The starting design is a 119-residue nanobody (VHH) modelled against a PTS EIIA type-2 domain-containing protein from Companilactobacillus.

Target sequence: MEILDLLNKNQMDFNIDAKSQIEVIRDMAQMFLKDGVITDVDKYVESVMEREKTGTTGVGEGIAIPHGKANVVKTSSIAFAKLNTPVEWDALDGKKVSMVFMLSIPGGSESKEHLRVLSLLAQSLMDDDVIDALKVAETKDDIINIFKDKEITE

Starting binder sequence: QLQLQESGPGLVKPSETLSLTCTVSGGSTSDKNYDWGWIRQPPGKGLEWIGHILTNGLPFYEPSLENRVTISVDTSKNQFSLKLSSVTAADTAVYYCAREKGVPDADHRGQGTLVTVSS

The two are predicted to dock like this:
Amino acid sequence: MEILDLLNKNQMDFNIDAKSQIEVIRDMAQMFLKDGVITDVDKYVESVMEREKTGTTGVGEGIAIPHGKANVVKTSSIAFAKLNTPVEWDALDGKKVSMVFMLSIPGGSESKEHLRVLSLLAQSLMDDDVIDALKVAETKDDIINIFKDKEITE
Amino acid sequence: QLQLQESGPGLVKPSETLSLTCTVSGGSTSDKNYDWGWIRQPPGKGLEWIGHILTNGLPFYEPSLENRVTISVDTSKNQFSLKLSSVTAADTAVYYCAREKGVPDADHRGQGTLVTVSS
């Protein structure tokens, strides 16, 4: 299971107006609901917020990787959002978050496989070339191509 | 040559915190190509992955342990550490620090240090 297998253009939004962490997560969960990835927004958001309690998912440089494992999740998927206004996330570097990759995890799935994807995603998001490309990305294909180019060079 | 050396108390009382340090030489804990992790082997059992930490300080833990585990990195000392709280006899194991390229994929590990949980 690779990052590109989970990235879905139907779950990308470049114009999120939410003003808080939970509002961002809820708006992104609506994209999951709309595409059938989850069956219940409130239960999914609860699972993500429970995970946030054990440690921040703000990986630095204005990027966060919130994730939730729940029975209401039907498939593994990564949603992407650019936020119009940076939002507080208690990130490791103290910076507010303006880009979010959210991972959905089915409740019965194997934990090792999703841990691997999360670790690879976090590592990719520390790469200066990836961060710079994300900052100037304007289209859903731009997002896909960033991770396609990363896979080729790795 | 890369060397990883575990250090810390070999005997811990039940309900206390197990605390270990890994000293890295011949390599750097700041190397973005690698993650720094802990694994253990209970007596008569296979290896169990505990967790690892990325160079930016982001940790990933085995879900069954995540409420009791803290992994930290101190790049100025080229060290990383494990704390496992509320230990029981089930936490008796040989503990290894490791350099990893993903979960659970150690390419180097230390010689190991036995930690016994006993009253």

All structures and binding effects here are computed estimates that await experimental confirmation. Numbering is sequential along each chain rather than by an antibody scheme, and residues belong to the binder unless labelled as the target's.

The binder sits mainly on its CDR2. L54 and F60 lie against a helical stretch that includes target L115, S119, A122 and M126, while L58 rests on loop residues V59 and L92 of the target. Hydrogen bonds join H52 to target S119, N56 to the backbone of target V59, and D35 in CDR1 to target Q123. Each step edits the best design so far, called the template.

In step 1, T55S/L58Y renders the binder far stickier toward the target in the prediction. Within CDR2, Y58 keeps the leucine's contacts with target V59 and L92, reaches target T57 and hydrogen-bonds to the backbone of target T56. S55, like the threonine before it, only grazes target M126. Elsewhere, K32 gains a salt bridge to target D128, and the N33 backbone bonds to target Q123. The tyrosine's reach and hydroxyl plausibly suit these loops, although neither edit is tested alone. This variant becomes the template.

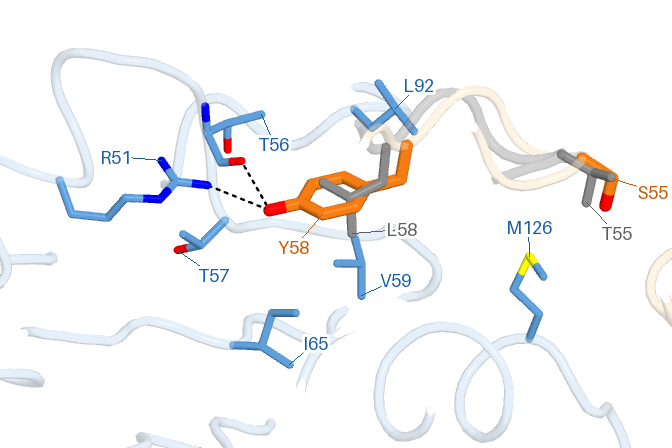
T55S/L58Y near target T56, T57, V59, L92 and M126, with old side chains in gray, new ones in orange and target residues in blue. Dashes in these pictures mark polar contacts in a single prediction; the text goes by what most predictions agree on, which may be fewer bonds.

In step 2, predicted binding after D35E/G57A deteriorates. E35 preserves the hydrogen bond to target Q123, and position 57 in CDR2 remains in marginal contact with target L92, so the contacts do not explain the decline. The loop may prefer the backbone freedom of glycine. Neither edit is kept.

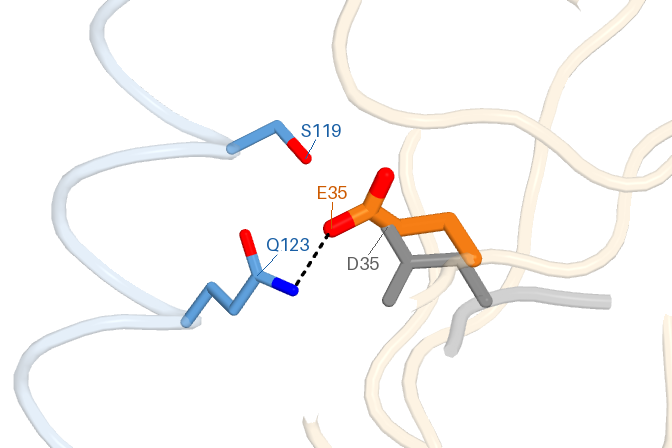
D35E beside target S119 and Q123.

Computed affinity following S55V, in step 3, turns out lower. Valine settles against target M126, which serine hardly reaches, yet the added contact brings no benefit. A small polar residue may fit this part of CDR2 better than a branched hydrophobic one, and S55 stays.

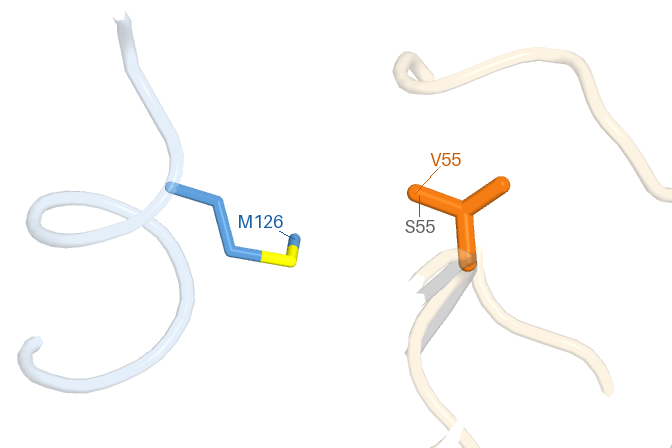
S55V beside target M126.

With L54T/S55T applied in step 4, binding is expected to be greatly reduced. The variant cannot be placed reliably on the target, so its contacts are unknown. In the template, L54 covers target A122 and M126, a nonpolar patch that the shorter, more polar threonine would probably fill poorly. S55T may also contribute, and both edits are dropped.

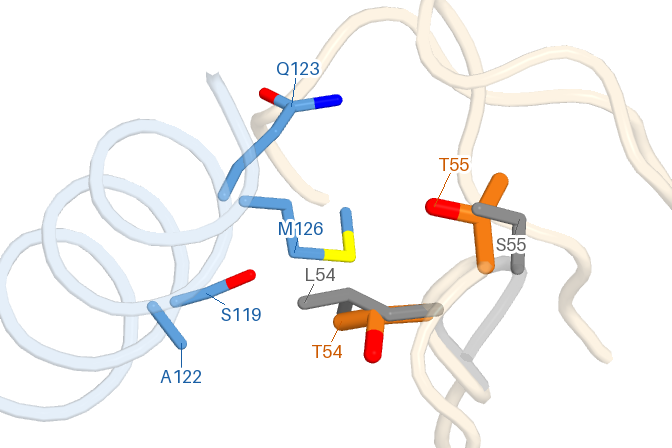
L54T/S55T laid onto the template's pose, with target S119, A122, Q123 and M126.

The N33T/Y34F variant of step 5 looks, as modelled, like neither a better nor a worse binder than the template. The backbone hydrogen bond from position 33 to target Q123 gives way to a glancing contact, and position 34 only brushes that residue with either ring. These CDR1 positions appear tolerant of such modest edits. The template is unchanged.

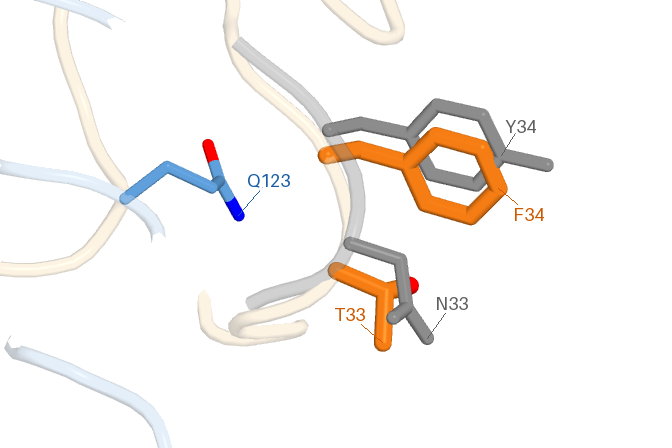
N33T/Y34F beside target Q123.

With L54W/F60S in place in step 6, the binder is predicted to underperform the template by a wide margin. No dependable pose emerges. In the template, F60 spans target I65, L115, L118, S119 and A122, a largely hydrophobic surface that serine could scarcely cover. Tryptophan may also be too bulky where L54 meets target A122 and M126. Either edit could be responsible, and neither is retained.

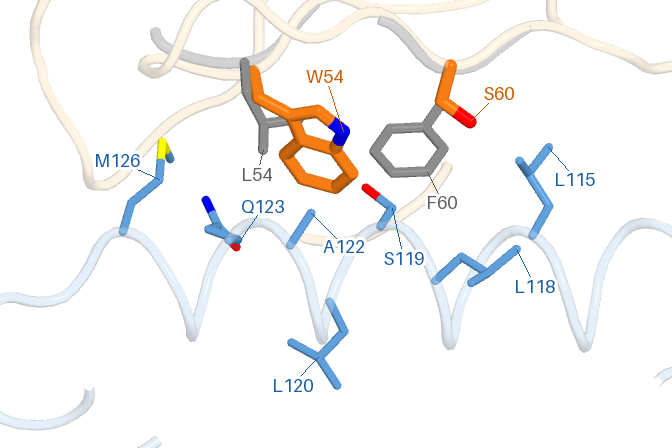
L54W/F60S laid onto the template's pose, with target L115, L118, S119, A122 and M126.

In step 7, N56M/F60L leaves the modelled binder much less sticky toward the target. Its placement is again uncertain, so any explanation rests on the template's contacts. Methionine lacks the amide that lets N56 hydrogen-bond to the backbone of target V59, and leucine offers the target helix less surface than F60. The two effects cannot be separated, and the template stands.

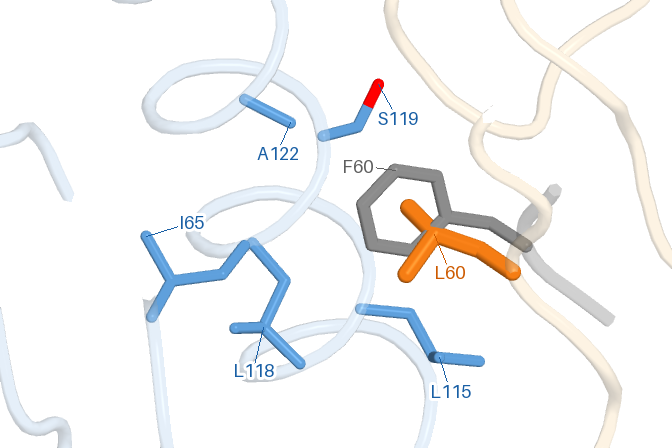
F60L among target I65, L115, L118, S119 and A122.

Computed binding after H52Y, in step 8, deteriorates sharply. Tyrosine at this CDR2 position still hydrogen-bonds to target S119 and now also presses against it. Y58 gains contact with target I65, while the N33 backbone loses its bond to target Q123. The larger ring may shift how the binder sits on the helix. H52 is retained.

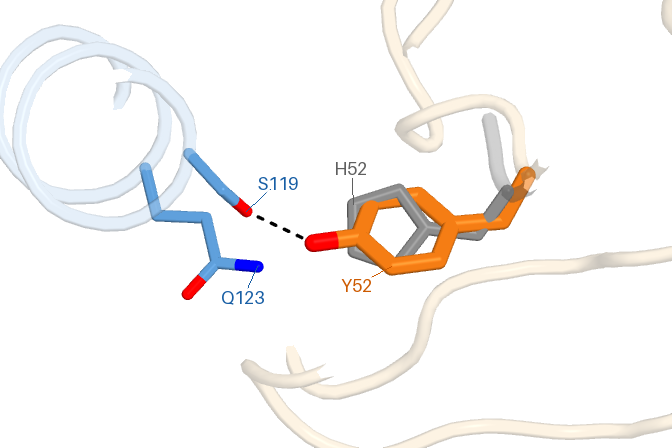
H52Y beside target S119 and Q123.

In step 9, predicted affinity following D35G/F60I turns out higher. G35 gives up the hydrogen bond to target Q123, and I60 keeps only target L115 and S119 from the phenylalanine's patch. Y58 takes over target I65 and A122 while losing its bond to target T56. K32 trades its salt bridge for a hydrogen bond to the backbone of target M126, and N33 loses its bond to target Q123.

The smaller residues may let the interface settle differently, and removing an aspartate may spare the cost of partly burying a charge, but the contacts alone do not explain the gain. Both edits pass into the template.

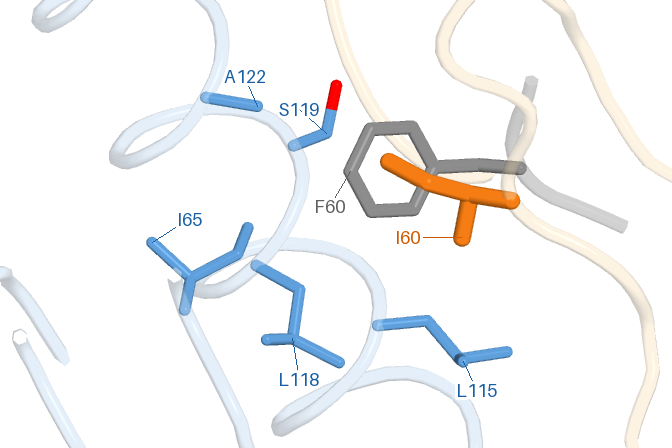
F60I among target I65, L115, L118, S119 and A122.

With P104D applied in step 10, binding is expected to be enhanced. This CDR3 position lies against target K112 both before and after the edit. Framework W49 now meets the same lysine, while E66 loses contact with target T54. A negative charge plausibly suits the neighbourhood of target K112 and R116, although D104 forms no salt bridge in this model. The edit is carried forward.

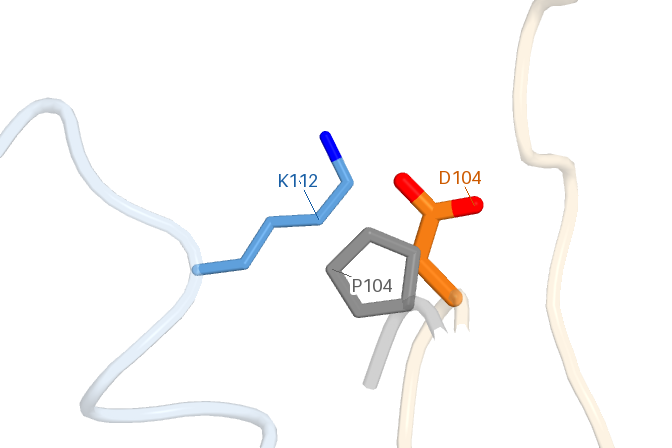
P104D beside target K112.

The N56D/V103Y variant of step 11 looks, in the prediction, like a far worse binder than the template. D56 stays against target M126 but loses the hydrogen bond to the backbone of target V59, consistent with aspartate lacking asparagine's donor group. In CDR3, Y103 touches target K112, L115 and R116, just as valine does. Elsewhere, Y58 loses a hydrogen bond that it makes to target R51 in the template, and I60 parts from target L115. The missing donor, the added bulk or both may unsettle the interface. Neither edit is kept.

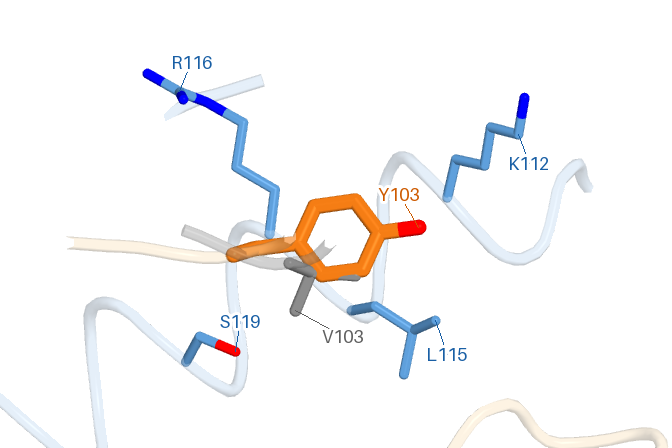
V103Y near target K112, L115, R116 and S119.

With I60F/V103P in place in step 12, the binder is computed to underperform the template. F60 regains target L118 and A122, while Y58 leaves target I65 and A122 and returns to target T56 and T57. P103 meets target R116 and S119 but gives up the valine's contacts with target K112 and L115, and D104 also leaves that lysine. A poorer CDR3 fit is one possible cause, though the edits are not separated. I60 and V103 remain.

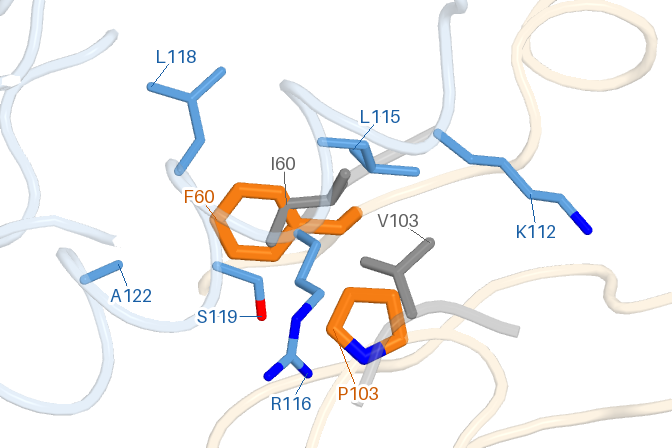
I60F/V103P along target K112, L115, R116, L118, S119 and A122.

In step 13, H52Y, now made on the updated template, renders the binder less sticky in the model. The hydrogen bond to target S119 survives and K32 regains its salt bridge to target D128, but V103 and D104 both lose target K112. Together with step 8, this suggests that tyrosine is accommodated only at a cost elsewhere. Histidine stays.

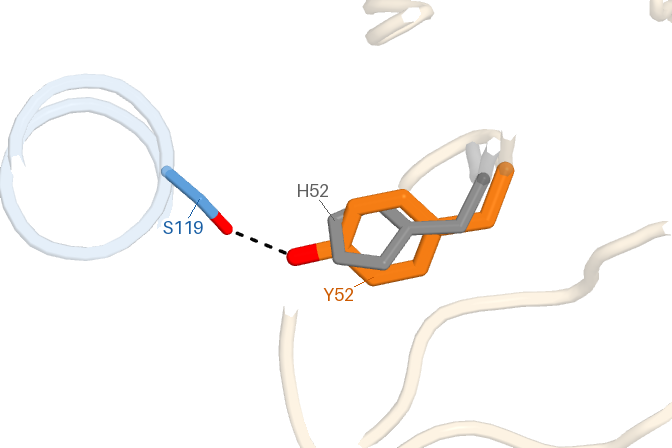
H52Y beside target S119.

Predicted binding after V103A, in step 14, declines. Alanine still touches target L115 and R116 but no longer reaches target K112. D104 gains a salt bridge to that lysine, whereas framework E62 loses its own and W49 loses contact with it. The bond from Y58 to target R51 also disappears. Valine's extra bulk probably helps hold this arrangement together, and it is retained.

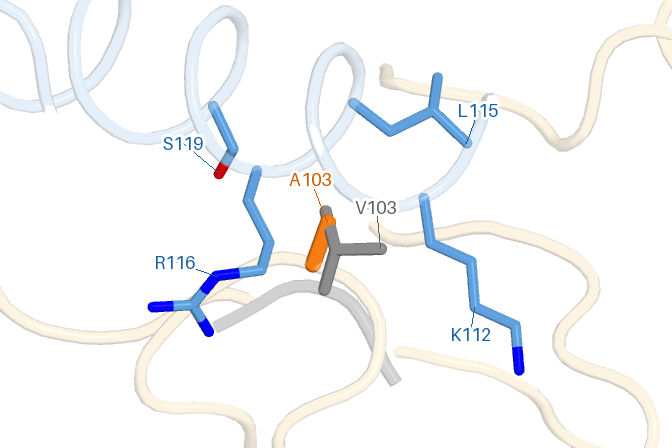
V103A near target K112, L115, R116 and S119.

In step 15, modelled affinity following Y34R/Y58N comes out lower. Position 34 still only skims target Q123. N58 keeps target V59 and L92 but lacks the tyrosine's hydrogen bond to target R51 and its contacts with target I65 and A122. The shorter side chain at position 58 is the likelier cause, although an effect of the new charge at 34 cannot be excluded. The template is unchanged.

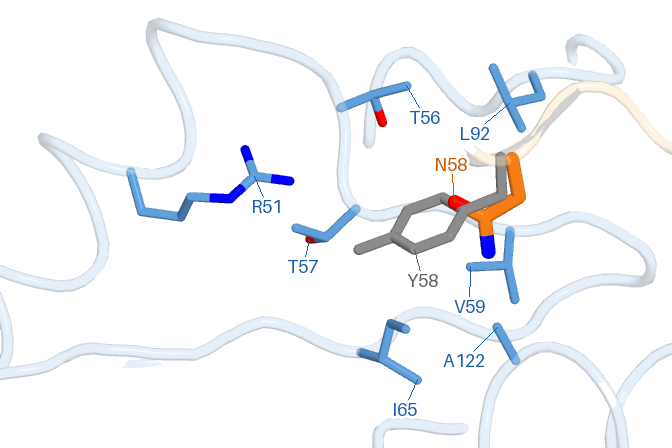
Y58N among target R51, V59, I65, L92 and A122.

The best design overall is the template from step 10. It carries D35G/T55S/L58Y/F60I/P104D and is predicted to bind far better than the start, with a confidently modelled interface.

Final binder sequence: QLQLQESGPGLVKPSETLSLTCTVSGGSTSDKNYGWGWIRQPPGKGLEWIGHILSNGYPIYEPSLENRVTISVDTSKNQFSLKLSSVTAADTAVYYCAREKGVDDADHRGQGTLVTVSS

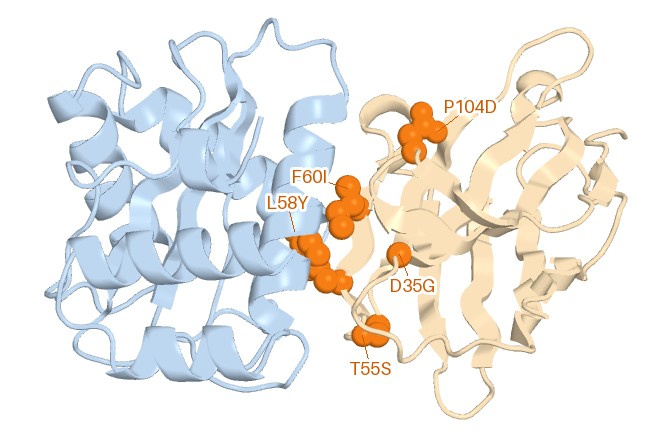
The whole final complex, with the target in pale blue, the binder in pale orange and side chains that differ from the start as orange spheres.

The predictions favor a binder whose CDR2 bridges the target's helix and neighbouring loops. On the helix, they favor medium-sized aliphatic residues, L54 against target A122 and M126 and I60 against target L115, along with a compact hydrogen-bonding H52 for target S119. On the loops, they favor the amide of N56 for the backbone of target V59, and a tyrosine at 58 that covers hydrophobic residues while bonding to target R51. Around target K112, the preferred arrangement combines packing by V103 and W49 with the acidic E62 and D104. Small residues appear to suit 35 and 55, though G35 is supported only together with I60.

The predictions disfavor tyrosine at 52, valine at 55 and alanine at 103. Paired edits also caution, less directly, against resizing L54, removing the amide at 56, shortening Y58, placing serine or leucine at 60, or placing tyrosine or proline at 103. An added local contact is favored only when the rest of the interface still fits well around it.